Engineer: A phenylalanine sits on a strand of the target, ATP synthase subunit F from Clostridia, amid a largely nonpolar site. The starting design against it is a 78-residue helical minibinder.

Target sequence: MKFFLISDNTDAMIGMRLAGIEAKRVTSRDEAEKAFKEVLSAEDIGILLITAGVAELCPETVKKLKQGNRPLLVTIPDGDGNGRNRDSITEYIRDAIGIKI

Starting binder: SGYLERRVLIAQNILERIFDEAKGVSEYKREFMRYTLKTLRRFRKKVKAIGNDEDPVLQNSVDLMITLMVETFKALLN

How do they meet?

Analyst: That residue, target Phe3, meets binder helices 2 and 3, while helix 1 rests against the target helix bearing Ile89 and Ile93. Every structure and binding effect here is inferred by computation rather than observed. Each round alters the parent sequence, meaning the best design so far.

Engineer: Is there any binding benefit from F32Y?

Analyst: No predicted benefit, and no harm. Either ring at this helix 2 position touches target Met1, Gly46 and Ile47, so the hydroxyl seems to add nothing. The parent sequence stays.

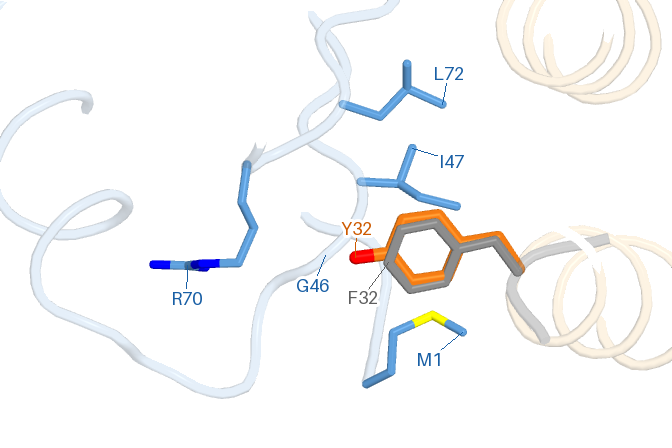
F32Y beside target Met1, Gly46 and Ile47, with the old side chain gray, the new one orange and target residues blue. The close-ups each come from a single predicted structure, whose polar contacts are dashed; a bond that most other predictions lack is treated as absent in the text.

Engineer: Is S61T an upgrade or a downgrade?

Analyst: Neither; a sideways move in the predictions. On helix 3, serine grazes target Gly15 and Leu18, and threonine only grazes target Asp11, Ile14 and Gly15. Binder Thr39 loses target Phe3, and the substitution is not kept.

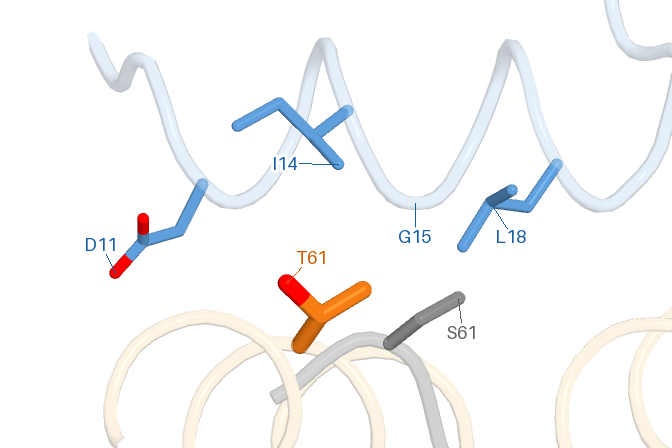
S61T near target Asp11, Ile14, Gly15 and Leu18.

Engineer: Does R7K make a better or a worse binder?

Analyst: Neither; modelled binding stays comparable. Arg7 on helix 1 lies against target Ile89, whereas lysine hydrogen-bonds to the backbone of target Arg86. Bringing two positive charges together may offset that bond. The binder keeps Arg7.

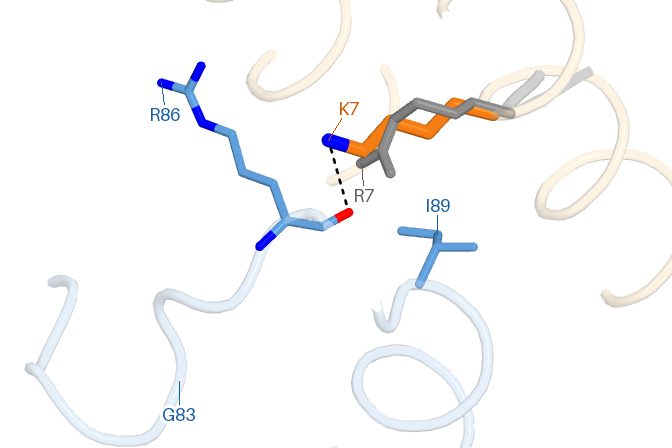
R7K with target Gly83, Arg86 and Ile89.

Engineer: Should L15R with V70E be considered a gain-of-binding variant?

Analyst: No, it loses heavily in predicted binding and is dropped. Binder Val70 nestles against target Tyr92, Ile93 and Ile97, and binder Leu15 brushes both isoleucines. The variant cannot be placed reliably on the target. Charges probably suit this oily patch poorly, though neither substitution is tested alone.

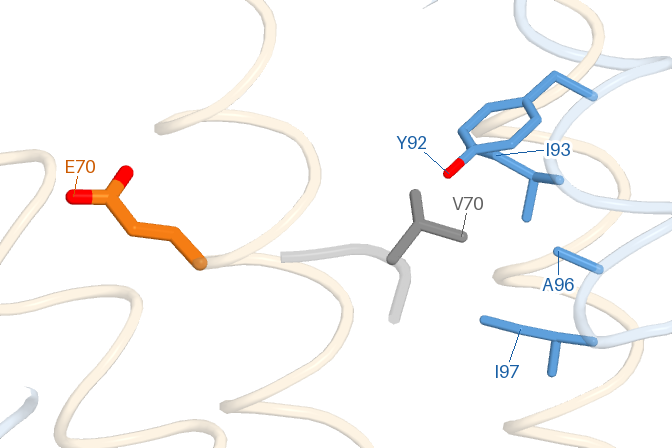
V70E laid onto the earlier design's pose, with target Tyr92, Ile93, Ala96 and Ile97.

Engineer: True or false: F32L with A75E would outperform the parent sequence.

Analyst: True, it is expected to bind better, and both carry forward. Binder Leu32 keeps target Met1 and Ile47 but gives up Gly46. On helix 3, Glu75 retains alanine's contact with target Leu72 and also reaches Val74, perhaps using the nonpolar stem of its longer side chain. Binder Val57 and Met65 gain target Ile14 and Ile21, respectively. The credit belongs to the pair.

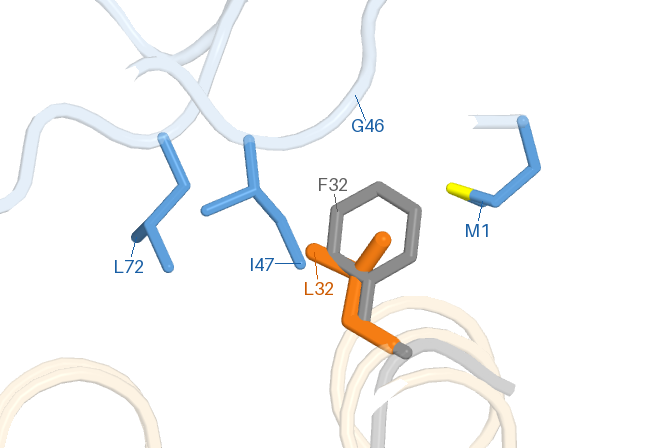
F32L among target Met1, Gly46, Ile47 and Leu72.

Engineer: Any binding benefit from T39I with K74L?

Analyst: None. The pair is a large predicted liability and is discarded. Binder Thr39 touches target Phe3 and Ile21, but isoleucine keeps only Ile21. Binder Lys74 reaches target Ala96, while leucine finds no lasting partner. Added hydrophobicity apparently cannot replace fit.

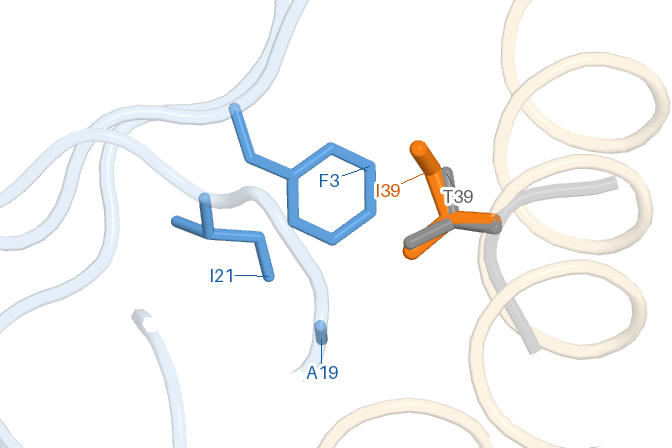
T39I beside target Phe3, Ala19 and Ile21.

Engineer: Is L76Y an upgrade or a downgrade?

Analyst: A computed downgrade, so the binder keeps Leu76. Both side chains meet target Leu72 from the end of helix 3, but binder Thr72 loses target Ile47. The bulkier ring may disturb its neighbours' seating.

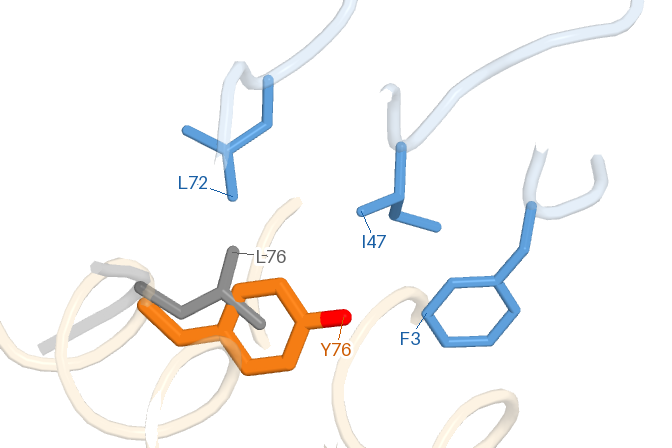
L76Y with target Phe3, Ile47 and Leu72.

Engineer: Does Y35F give a better or a worse binder?

Analyst: A better binder by prediction, and the new parent sequence. This helix 2 ring touches target Met1, Lys2 and Phe3 either way. Elsewhere, binder Leu32 gains target Leu72, and binder Thr67 loses target Asn82. Removing the hydroxyl plausibly spares the cost of partly burying a polar group.

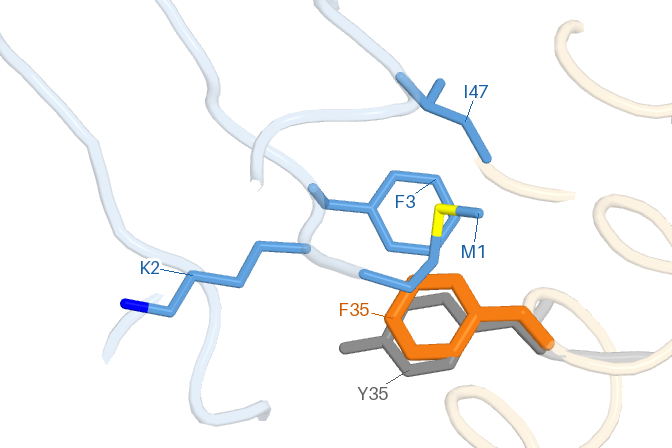
Y35F against target Met1, Lys2, Phe3 and Ile47.

Engineer: Is F43S a gain-of-binding variant?

Analyst: No, modelled binding falls sharply, and Phe43 stays on helix 2. Serine still touches target Leu18 and Ala19, but a small polar group probably covers them far less well than a ring. More distant contacts shift too, with binder Phe35 losing target Met1 and binder Leu32 losing target Leu72.

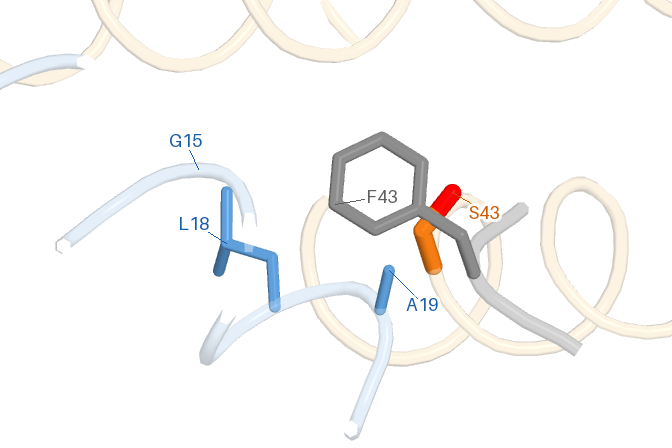
F43S near target Gly15, Leu18 and Ala19.

Engineer: True or false: T39R with L64A would outperform the parent sequence.

Analyst: False, it is predicted to underperform badly and is set aside. At binder position 39, arginine trades target Phe3 for Ala19 while keeping Ile21. On helix 3, Ala64 keeps target Ala12 but loses Met16. A charge beside nonpolar residues, the lost leucine packing, or both could be responsible.

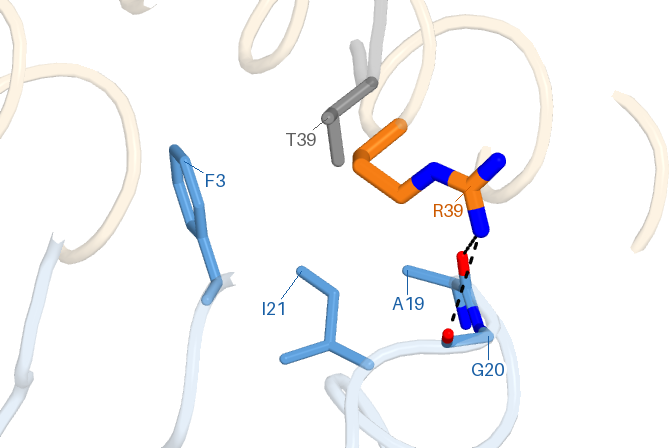
T39R with target Phe3, Ala19, Gly20 and Ile21.

Engineer: Any binding benefit from A11L with I14A?

Analyst: No benefit and no harm is expected, so the parent sequence stands. Shrinking binder Ile14 gives up target Thr90 and Ile101 and leaves only a glancing touch on Ile93. Binder Leu11, though, settles against target Ile89, which alanine only skims. These helix 1 changes may compensate for each other.

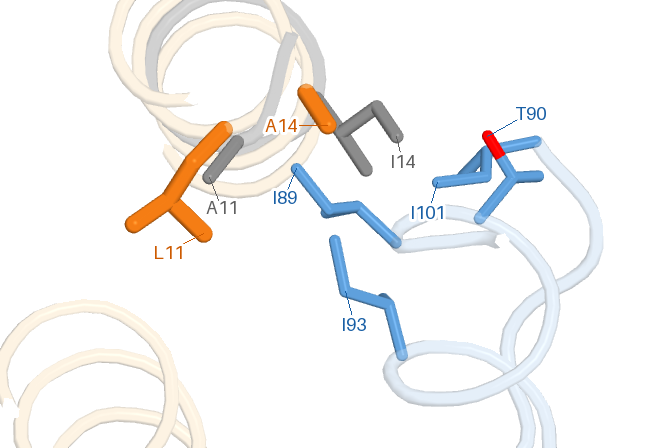
I14A and A11L beside target Ile89, Thr90, Ile93 and Ile101.

Engineer: Is R7W with D63M an upgrade or a downgrade?

Analyst: A predicted downgrade, and neither is kept. In this parent, binder Arg7 hydrogen-bonds to the backbone of target Arg86, and binder Asp63 forms a salt bridge with its side chain. Tryptophan retains only target Ile89, and methionine leans on target Arg84. That packing seems a poor exchange for the polar links.

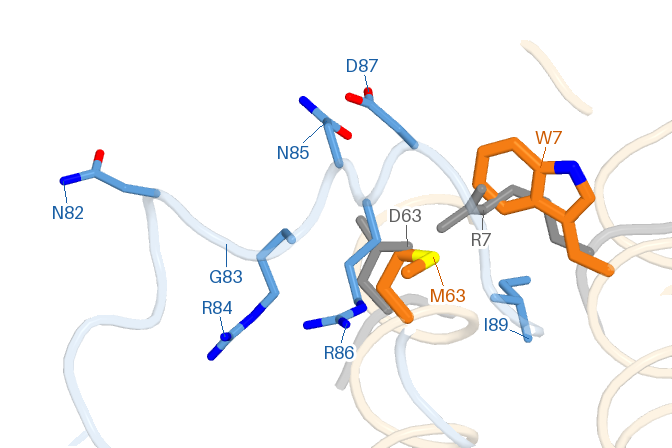
R7W and D63M near target Arg84, Asn85, Arg86 and Ile89.

Engineer: Does S61T with L68V make a better or a worse binder?

Analyst: A better one, as modelled, and both join the parent sequence. Binder Val68 keeps leucine's partners, target Met16, Leu49 and Ile76. Binder Thr61 now rests against target Gly15, Leu18 and Ala19, on a helix that serine only brushes, and binder Leu64 and Met65 gain contact there too. Since S61T alone is neutral in an earlier parent, the smaller valine may let helix 3 settle closer, but no round isolates it.

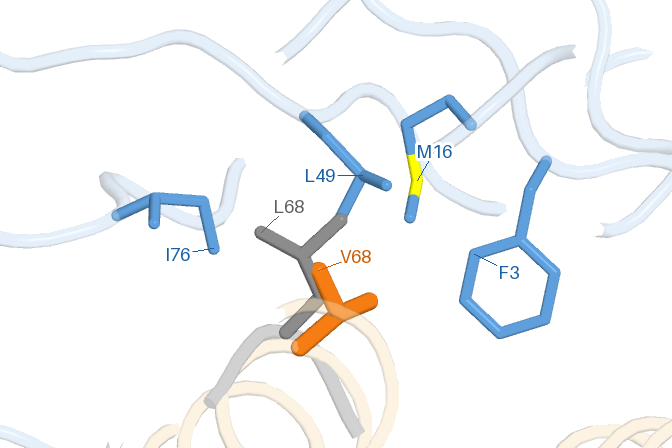
L68V among target Phe3, Met16, Leu49 and Ile76.

Engineer: Should I10V with Y28F count as a gain-of-binding variant?

Analyst: No, the computed effect is neutral, and neither carries forward. Binder Val10 reaches target Ile89 just as isoleucine does. Binder Tyr28 touches target Arg70, whereas phenylalanine merely skims Asn69, which suggests the Arg70 contact is dispensable.

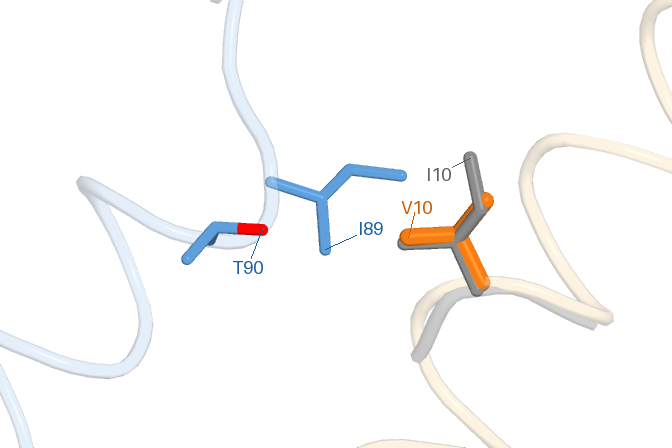
I10V beside target Ile89 and Thr90.

Engineer: True or false: I14T with L64Y would outperform the parent sequence.

Analyst: False, it is expected to underperform and is dropped. Binder Thr14 keeps target Thr90 and Ile93, with less nonpolar surface. Binder Tyr64 keeps target Ala12 and Met16, leaves Gly15, and extends to the loop at Pro77, hydrogen-bonding to its backbone. However, binder Glu71 loses target Pro77, and binder Met65 loses target Met16. The new contacts may come at the expense of existing ones.

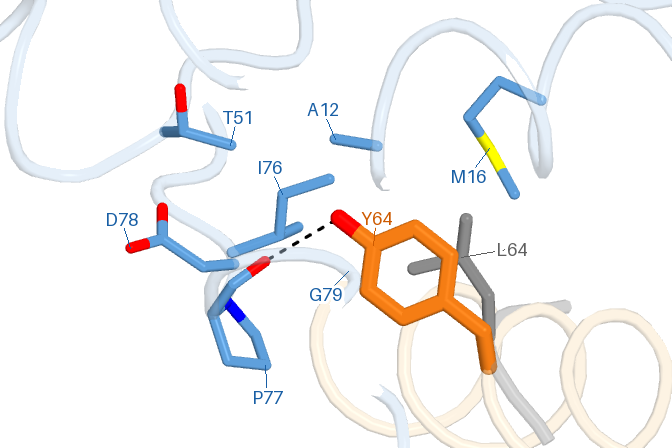
L64Y with target Ala12, Met16, Pro77, Asp78 and Gly79.

Engineer: Any binding benefit from A11M with L58I?

Analyst: Neither benefit nor harm is predicted, so the parent sequence stays. Binder Met11, like alanine, hardly reaches target Ile89. Binder Ile58 sits more firmly against target Leu18, but binder Met69 loses target Phe3 and binder Val70 loses target Ile97, possibly cancelling the gain.

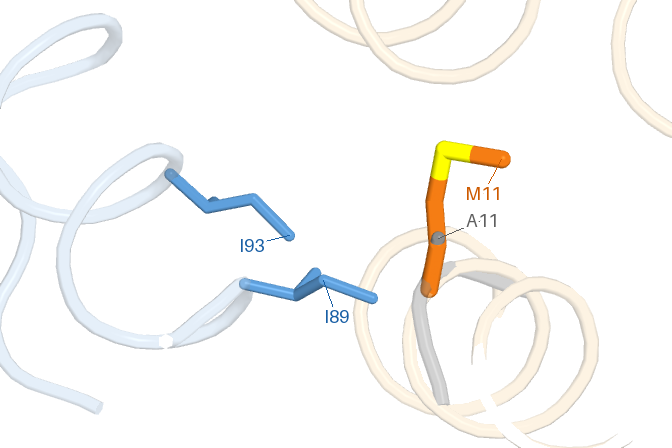
A11M near target Ile89 and Ile93.

Engineer: Is F35M with D63L an upgrade or a downgrade?

Analyst: A large downgrade in modelled binding, and it is rejected. Binder Phe35 spans target Met1, Lys2, Phe3 and Ile47, while methionine holds no stable contact. Binder Asp63 touches target Arg84 and hydrogen-bonds to the backbone of Asn85, while leucine only grazes Arg86. Either loss could matter.

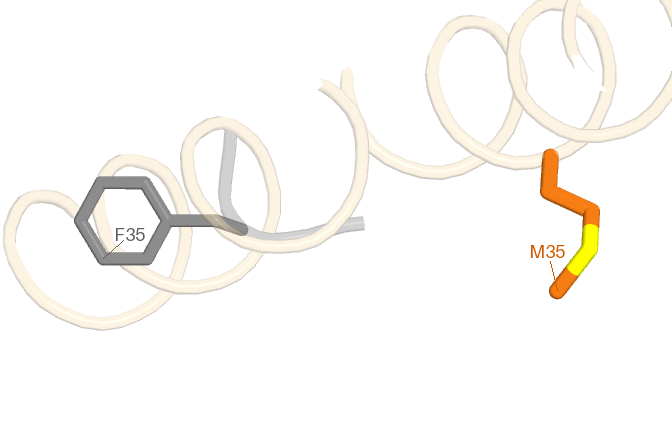
F35M with the old binder laid onto the new pose, and no target residue close enough to be drawn.

Engineer: Which design ranks highest overall?

Analyst: The one carrying F32L, Y35F, S61T, L68V and A75E. It is predicted to bind far better than the start, with a confidently modelled interface.

Final binder: SGYLERRVLIAQNILERIFDEAKGVSEYKRELMRFTLKTLRRFRKKVKAIGNDEDPVLQNTVDLMITVMVETFKELLN

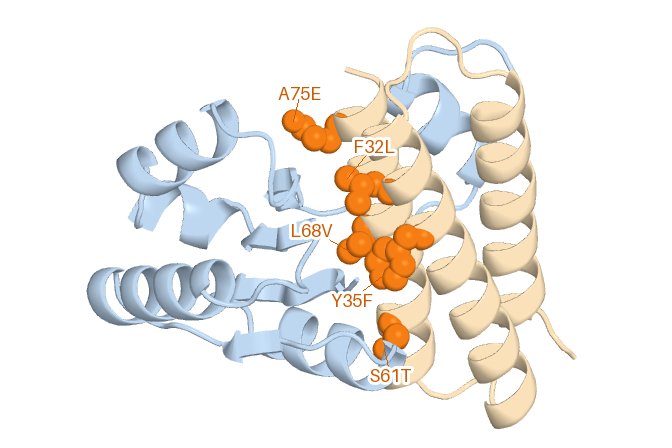
The final complex, with the target pale blue, the binder pale orange and side chains that differ from the start as orange spheres.

Engineer: What does this target want from a binder?

Analyst: The predictions favor closely fitted nonpolar side chains. On helix 2, that means Phe35 against the target's Phe3 region and Phe43 over target Ala19. On helix 3, Leu64 and Val68 cover target Met16, Val70 meets target Tyr92, Ile93 and Ile97, and Leu76 meets target Leu72. Binder Leu32 with Glu75, and Thr61 with Val68, are favored as pairs. The preferred designs also keep a small Thr39 beside target Phe3, and polar Arg7 and Asp63 facing the target's Arg84 to Arg86 loop.

They disfavor serine at binder position 43 and tyrosine at 35 or 76. On the less certain evidence of paired substitutions, they also disfavor charge at 15, 39 or 70, a much smaller or larger residue at 64, losing the ring at 35, and nonpolar replacements at 39, 63 or 74.